A histidine on the edge strand of a β-sheet marks the middle of the binding site on competence/damage inducible protein CinA from Haploplasma axanthum. The binder is a 63-residue miniprotein. All structures and binding changes here are computed, not measured.

Target sequence: MIQIIESLKEKHLKIAFAESMTGGYLSECITRHNGASRIFSGSIVAYTKDMKINILKVKSKTIDEKTVISNEVATEMVLGLKKLIEADIYISVTGNAGPTYDIGTNKFECYIGYLFLDEFKIIHHIFENNDRLANIKKVEKLIEEEIKKSLSILW

Starting binder sequence: EYVVIRIVSDGREILRVELDRAFISDEELRELIDLFQRIAERLQELGASDISFSVEVVRRPRR

Folding the sequences together gives this model.
Amino acid sequence: MIQIIESLKEKHLKIAFAESMTGGYLSECITRHNGASRIFSGSIVAYTKDMKINILKVKSKTIDEKTVISNEVATEMVLGLKKLIEADIYISVTGNAGPTYDIGTNKFECYIGYLFLDEFKIIHHIFENNDRLANIKKVEKLIEEEIKKSLSILW
Amino acid sequence: EYVVIRIVSDGREILRVELDRAFISDEELRELIDLFQRIAERLQELGASDISFSVEVVRRPRR
């Protein structure tokens, strides 16, 4: 994470999060480092359905049709975040880290929305286990990989 | 404009498709994405580890 923060400072880029299952973990991974305010625009922890609808303006119909754990909800979370916070990189996360399955599924999974320079990406990850903390940490590692790709593309 | 769809296992890209976005309709793209999602789910059921699936829409600057 430190290397990413220094690269963001160097390139004058800012990052913002819309977190759900990660509960603020992604944001803390940034803010634990000195100088984070130079590159961190802030985040919204939209842990509940109501927070996603009322703050991030995720459509209730989308949640009803696709559930909160879907590429469509992750997409709407990024778009809502972009309306609220000025940044260069916008990231959303919604998912189930376990140990309890959601109704209608037999897997633990997440959807990550990633928006940079009008290029949008969805990452769907299926967790191997029901270790909630390990799965949350895995999300952070996946996000680090995507940020590194974006930074290397910039020359 | 291109669409890139990837499946990654254990940090290794095991499947990649790149398409000019003009070659397929919105409906065909959704069908392709759903197919890749099902492949990723099946691979995990068969014991592949650390499976991720990603879809990226890349806008090309002026050609």
């Amino acid at each position: 994470m430190i290397q990413i923060i220094e690269s963001l400072k160097e390139k004058h880029l800012k990052i913002a999060f819309a977190e759900s299952m990660t509960g603020g973990y992604l944001s803390e991974c940034i803010t634990r480092h000195n100088g984070a305010s130079r590159i961190f625009s802030g985040s919204i922890v939209a842990y509940t359905k109501d927070m996603k609808i009322n703050i991030l303006k995720v459509k209730s119909k989308t949640i009803d049709e696709k559930t909160v754990i879907s590429n469509e909800v992750a997409t709407e979370m990024v778009l809502g975040l972009k309306k609220l916070i000025e940044a260069d990189i916008y990231i959303s996360v919604t998912g189930n880290a376990g140990p309890t399955y959601d109704i209608g599924t037999n897997k633990f999974e997440c959807y990550i929305g990633y928006l940079f320079l009008d290029e949008f990406k969805i990452i769907h990850h299926i967790f191997e286990n029901n270790d909630r903390l390990a799965n949350i940490k895995k999300v952070e590692k996946l996000i680090e990989e995507e940020i590194k790709k974006s930074l290397s593309i910039l020359w | 404009e291109y669409v890139v769809i990837r499946i990654v296992s254990d940090g290794r890209e095991i499947l990649r498709v790149e398409l000019d976005r003009a070659f397929i309709s919105d409906e065909e793209l959704r069908e392709l994405i759903d197919l890749f999602q099902r492949i990723a789910e099946r691979l995990q059921e068969l014991g592949a580890s650390d499976i991720s699936f990603s879809v990226e829409v890349v806008r090309r600057p002026r050609r």

The binder's third strand pairs with the target's backbone from Phe120 to Ile126, a stretch that includes this histidine, His124. The binder's helix lies alongside, against the target's Lys107, Tyr111, His124 and Ile126. Each round edits the best design so far, called the template, and is compared with it.

## Round 1

D50P+S52T+V58R edits the pairing strand and the loop before it. Binder Asp50 forms a salt bridge with target Lys138, Ser52 hydrogen-bonds to target His125, and Val58 grazes target Glu119. Introduced into the binder, these edits give a lower predicted affinity.

The variant cannot be placed reliably on the target. Proline lacks both the charge and the backbone NH of aspartate, a plausible cost, but the other edits may contribute.

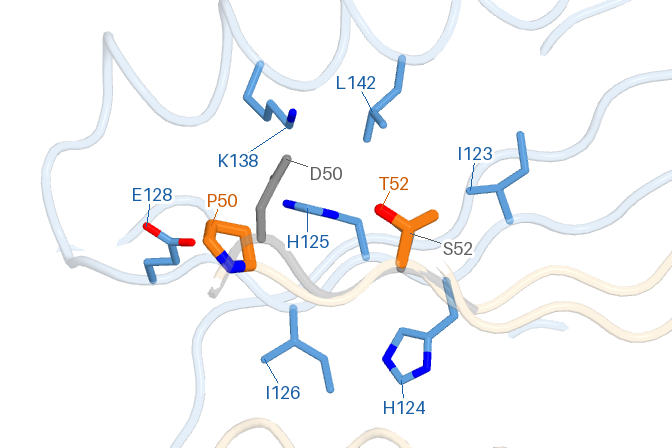
D50P and S52T, laid onto the earlier pose near target His125, Glu128 and Lys138, with old side chains gray, new ones orange and target residues blue. Dashes in these pictures mark polar contacts in a single prediction; the text goes by what most predictions agree on, which may be fewer bonds.

## Round 2

E41V+Q44R+V58I changes the helix and the strand's far end. Binder Glu41 pairs with target Lys107, Gln44 hydrogen-bonds to the target backbone at Ile126 and Phe127, and Val58 lies at the fringe. The combination is likely a setback for binding.

No dependable complex emerges. Removing an acid and adding an arginine near target Lys107 may make the local charge too positive.

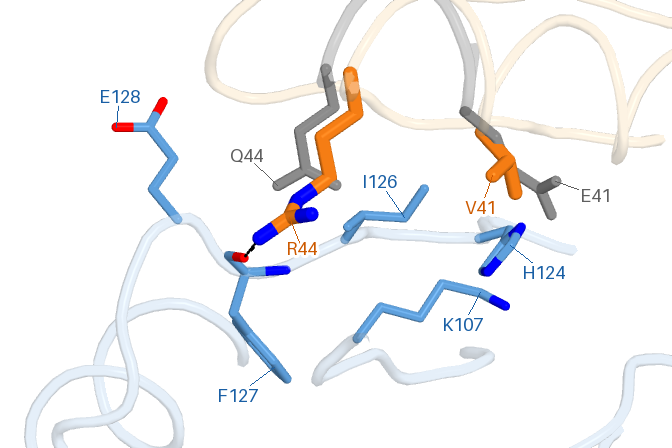
Q44R and E41V near target Lys107, Ile126 and Phe127.

## Round 3

Q44F+I51L+V58T replaces binder Gln44, with its hydrogen bonds to the target backbone, Ile51, whose main chain pairs with target Ile126, and the peripheral Val58. Placed in the template, these edits shift predicted binding favorably, and the variant becomes the new template.

Phe44 rests against target Lys107 and Ile126, Leu51 keeps the main-chain pairing, and Thr58 hydrogen-bonds to target Glu119. Binder Gln37 gains a hydrogen bond to target His124, while Glu41 loses its salt bridge. An aromatic ring suits the nonpolar surface of an isoleucine and a lysine stem, and a hydroxyl suits a carboxylate, so either could underlie the gain.

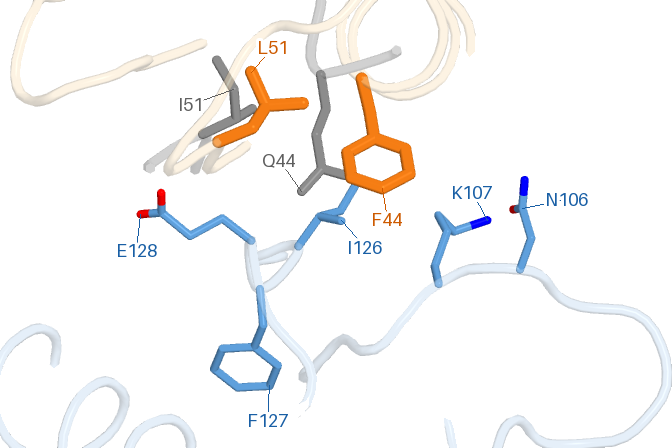
Q44F and I51L near target Lys107 and Ile126.

## Round 4

E56F+T58H alters binder Glu56, which forms a salt bridge with target Lys121, and Thr58, the partner of target Glu119. This variant should bind the target far less tightly than the template.

Its position on the target is uncertain. Bulky rings may be poor substitutes for polar side chains matched to this charged patch.

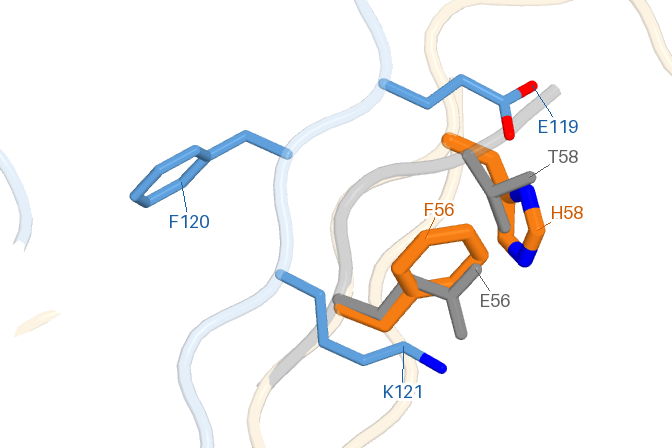
E56F and T58H near target Glu119, Phe120 and Lys121.

## Round 5

F44L+S54W shrinks binder Phe44, which covers target Lys107 and Ile126, and enlarges Ser54, which lies against target Ile123. The prediction is that this variant binds much worse.

The modelling settles on no clear arrangement. Leucine may cover less surface than the ring, or tryptophan may crowd the paired strands.

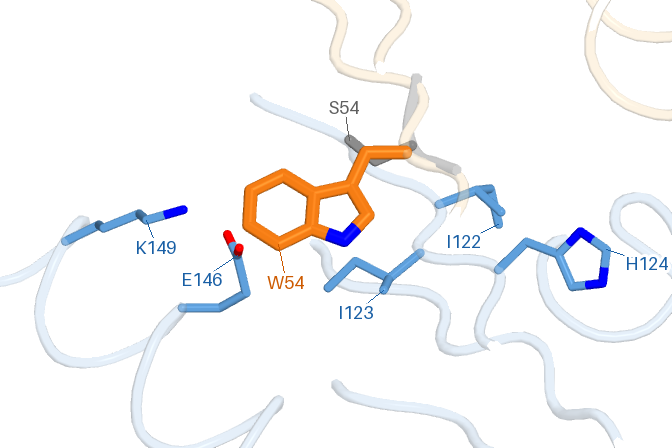
S54W near target Ile123, Glu146 and Lys149.

## Round 6

Q37E+S49K changes binder Gln37, hydrogen-bonded to target Tyr111 and His124, and loop residue Ser49, which brushes target Glu128. Together the edits give an improved predicted affinity, and both are carried forward.

Glu37 keeps only the bond to His124, and Lys49 still makes little contact. Binder Arg59 gains a backbone hydrogen bond to target Glu119, and Asp50 no longer sits close to the like-charged target Glu128. A carboxylate may be the stronger partner for histidine, and lysine may offset nearby negative charge, but the effects cannot be separated.

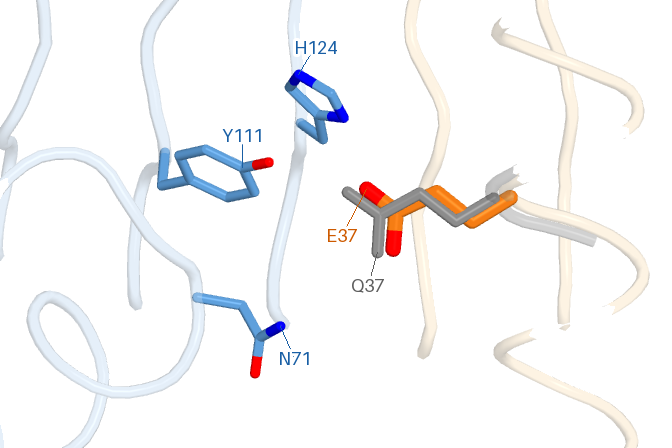
Q37E near target Asn71, Tyr111 and His124.

## Round 7

I5F enlarges Ile5, a residue in the binder's first strand with no consistent target contact. The edit is likely an improvement in binding and joins the template.

Phe5 also stays clear of the target, so contacts do not explain the gain. Better packing within the binder is one possibility.

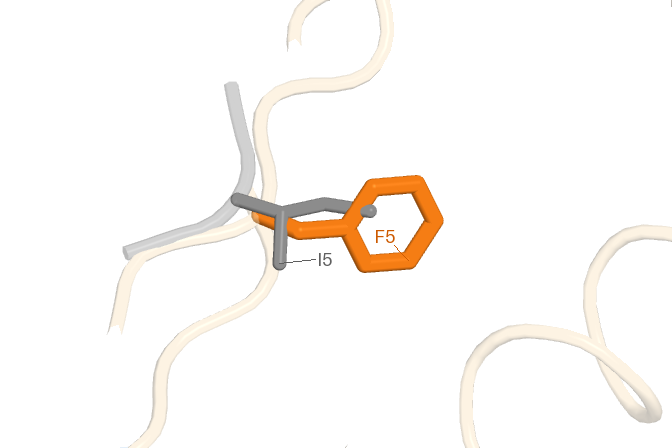
I5F, with no target residue close enough to be drawn.

## Round 8

E37V replaces binder Glu37, which both hydrogen-bonds to and leans against target His124. Placed in the template, it shifts predicted binding very unfavorably.

Val37 scarcely reaches target Tyr111 or His124, and binder Glu41 now lies near the like-charged target Glu109. New packing by Glu41 and Val55 does not compensate. Because this edit stands alone, it suggests that position 37 needs the reach and hydrogen-bonding ability that valine lacks.

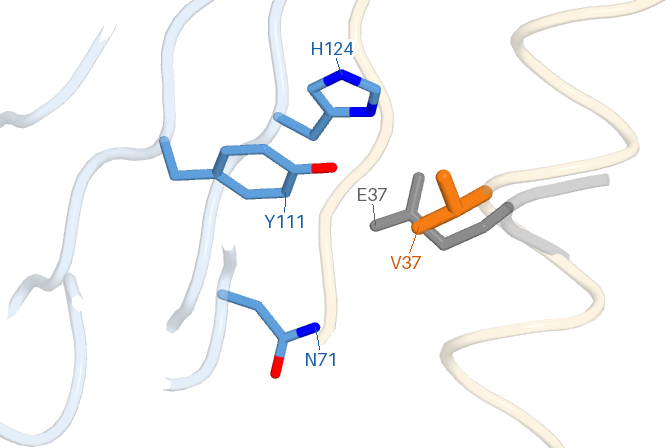
E37V near target Asn71, Tyr111 and His124.

## Round 9

F44Q+L51M+R63K changes binder Phe44, seated on target Lys107 and Ile126, the strand-pairing Leu51, and terminal Arg63, which skims target Lys149. The variant is expected to bind far more weakly than the template.

Gln44 touches Ile126 but not Lys107, and does not recover its original hydrogen bonds. Met51 preserves the pairing, and Lys63 makes no lasting contact. Loss of the ring is a likely cause, consistent with rounds 3 and 5, although it is never tested alone.

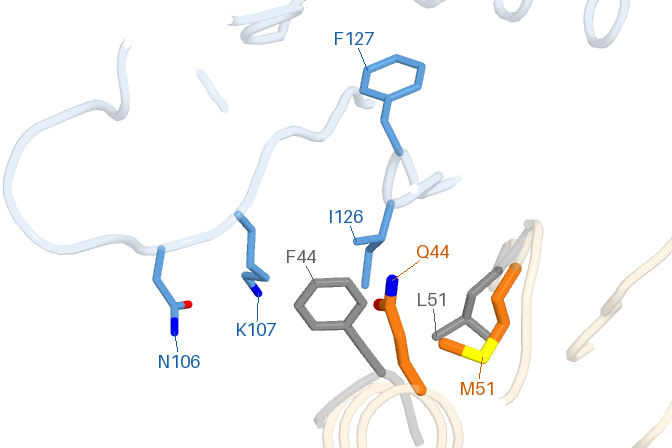
L51M and F44Q near target Lys107, Ile126 and Phe127.

## Round 10

I33K+E37R+D50E edits binder Ile33, marginally in touch with target Asn71, Glu37, bonded to target His124, and Asp50, paired with target Lys138. Computed binding turns out much weaker.

No trustworthy binding mode is found. Arginine cannot accept a hydrogen bond as glutamate does, which may matter at His124, though the added lysine and the longer acid could also interfere.

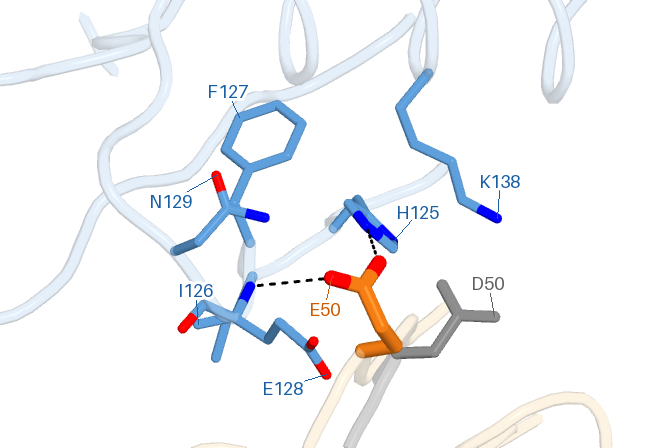
D50E near target His125, Glu128 and Lys138.

## Round 11

E37R+S54M replaces binder Glu37, the partner of target His124, and Ser54, next to target Ile123. In the binder, this pair gives a severely compromised predicted affinity.

Met54 still lies against Ile123, but Arg37 makes only glancing contact with target Tyr111 and His124. As with valine, the hydrogen bond disappears and binder Glu41 approaches target Glu109. The resemblance points to position 37, without clearing methionine.

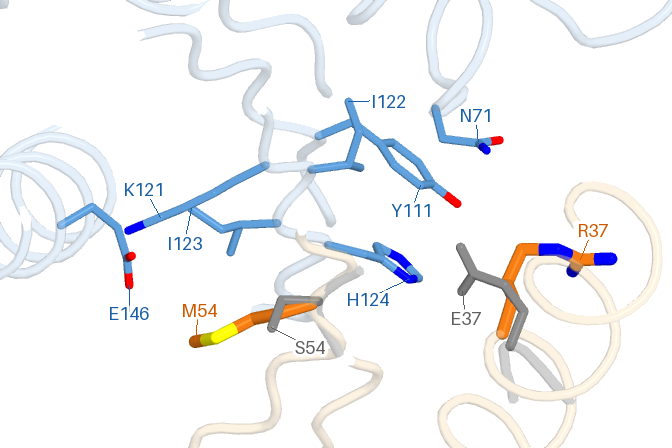
S54M and E37R near target Tyr111, Ile123 and His124.

## Round 12

D50F+F53H changes binder Asp50, salt-bridged to target Lys138, and Phe53, whose backbone pairs with target His124. The pair is likely a major setback for binding.

The variant has no well-defined pose. Phenylalanine cannot form the salt bridge, and a more polar ring at position 53 may unsettle the middle of the strand.

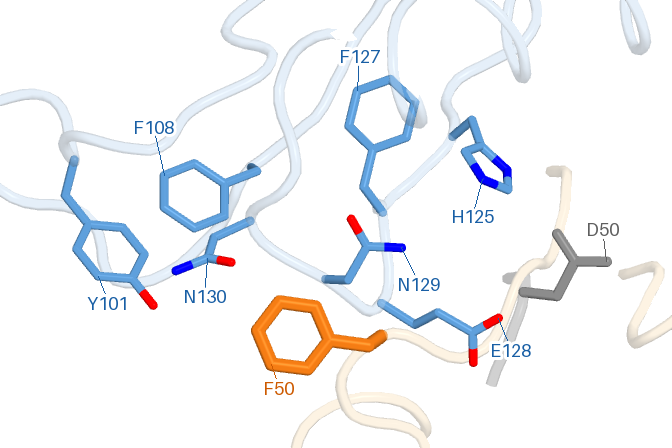
D50F, laid onto the earlier pose near target His125, Phe127 and Glu128.

## Round 13

V17L lengthens Val17 in the binder's second strand, which has no regular contact with the target. The edit leaves predicted binding about where it was and is not kept.

Leu17 likewise stays off the interface, where a conservative change is plausibly tolerated. A salt bridge between binder Glu56 and target Lys121 registers in this variant without evident benefit.

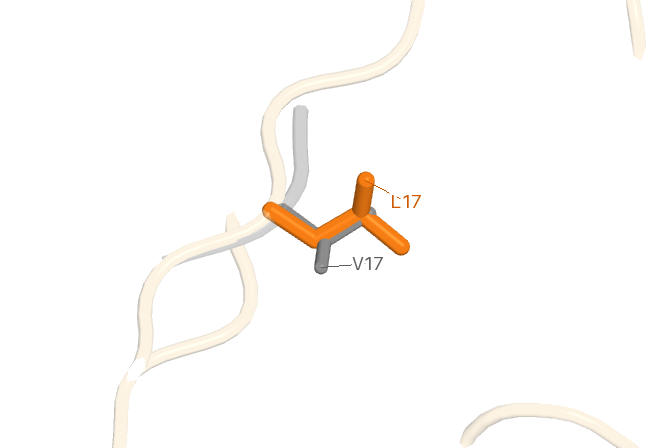
V17L, with no target residue within drawing range.

## Round 14

E1M+F23A changes the binder's first residue, Glu1, and loop residue Phe23, neither in steady contact with the target. The variant should bind more tightly than the template, which it replaces.

Met1 now lies against target Asp118, while Ala23 remains out of contact. Exchanging an acid for a neutral side chain near an aspartate may help, but an indirect effect of F23A is also possible.

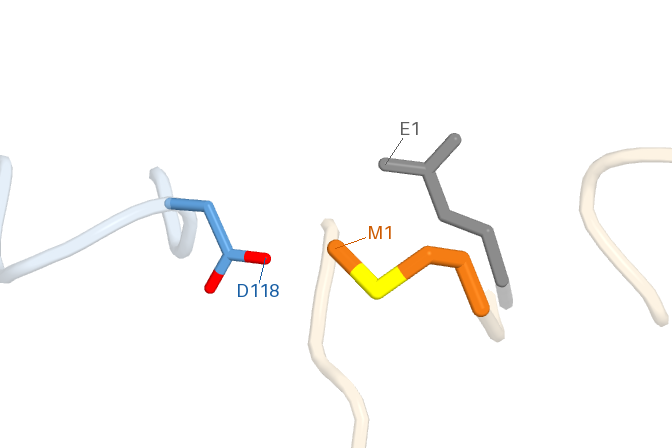
E1M beside target Asp118.

## Round 15

E37Q+D50E+E56M edits binder Glu37, Asp50 and Glu56, which engage target His124, Lys138 and Lys121, respectively. The prediction here is weaker binding.

Gln37 hydrogen-bonds to target Asn71, Tyr111 and His124, and Glu50 keeps its salt bridge while also bonding to target His125. Met56 lies on target Glu119 and Lys121 without a charge pair, and binder Arg59 loses its backbone bond to Glu119. The losses of charge at positions 37 and 56 may outweigh the added contacts.

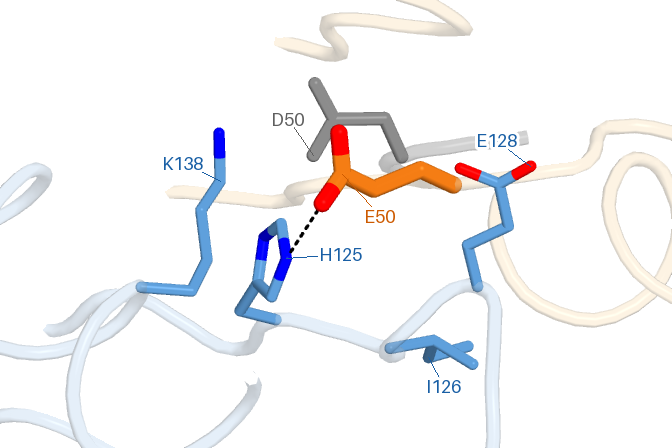
D50E near target His125, Glu128 and Lys138.

## Round 16

E56D+V57T shortens binder Glu56, the salt-bridge partner of target Lys121, and adds a hydroxyl at Val57, whose backbone pairs with target Phe120. These edits give a reduced predicted affinity.

Thr57 maintains the pairing. Asp56 touches Lys121 without forming the salt bridge and stays near the like-charged target Glu119, to which binder Thr58 and Arg59 lose their hydrogen bonds. Aspartate may be too short for this position, though threonine could share the responsibility.

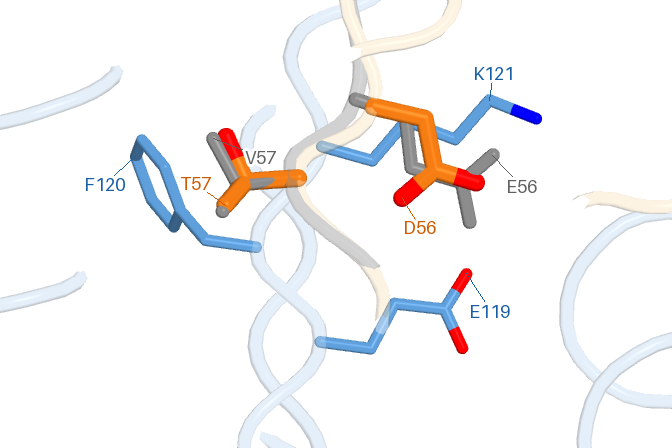
E56D and V57T near target Glu119, Phe120 and Lys121.

## Round 17

E41L replaces binder Glu41, which in the current template forms a salt bridge with target Lys107. The edit is likely neutral for binding, and the template is unchanged.

Leu41 rests against Lys107, while binder Glu37 gains a hydrogen bond to target Tyr111 and loses its packing on His124. Nonpolar contact with the lysine appears able to substitute for the charge pair.

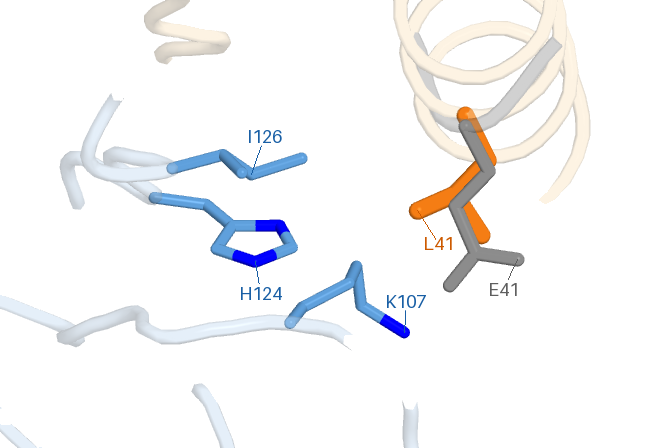
E41L near target Lys107, His124 and Ile126.

## The resulting design

The best design is the round 14 variant, carrying E1M+I5F+F23A+Q37E+Q44F+S49K+I51L+V58T. It is predicted to bind far better than the starting design, and its interface is modelled with confidence.

Final binder sequence: MYVVFRIVSDGREILRVELDRAAISDEELRELIDLFERIAERLFELGAKDLSFSVEVTRRPRR

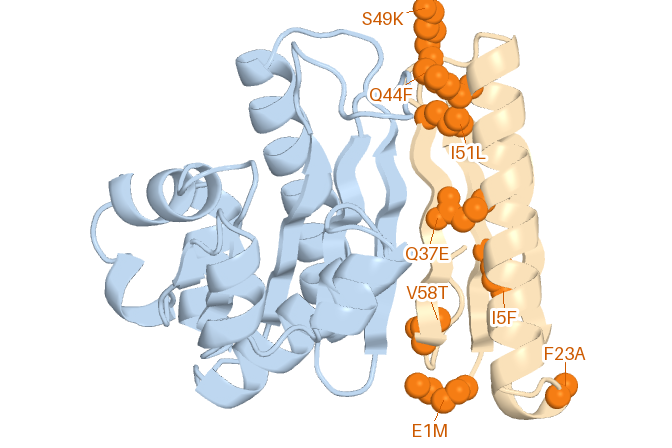
The whole final complex, with the target pale blue, the binder pale orange and side chains that differ from the start as orange spheres.

## What the target favors

The predictions favor a binder strand, residues 51 to 57, paired with the target's edge from Phe120 to Ile126. Along it, they favor aspartate at 50 for target Lys138, a small residue at 54 beside target Ile123, glutamate at 56 for target Lys121, and threonine at 58 for target Glu119. These preferences come from combined edits and remain tentative.

On the binder's helix, the best-supported need is a long hydrogen-bond acceptor at 37, preferably glutamate, facing target His124. Phenylalanine at 44 appears to suit target Lys107 and Ile126, while 41 accepts either glutamate or leucine. Phenylalanine at 5 helps without touching the target, and methionine at 1 may help beside target Asp118.

The predictions argue against valine at 37 and, less directly, against arginine there, losing the ring at 44, removing or resizing the acids at 50 and 56, and adding bulk at 54 or 58. Extra hydrogen bonds alone do not guarantee better predicted binding.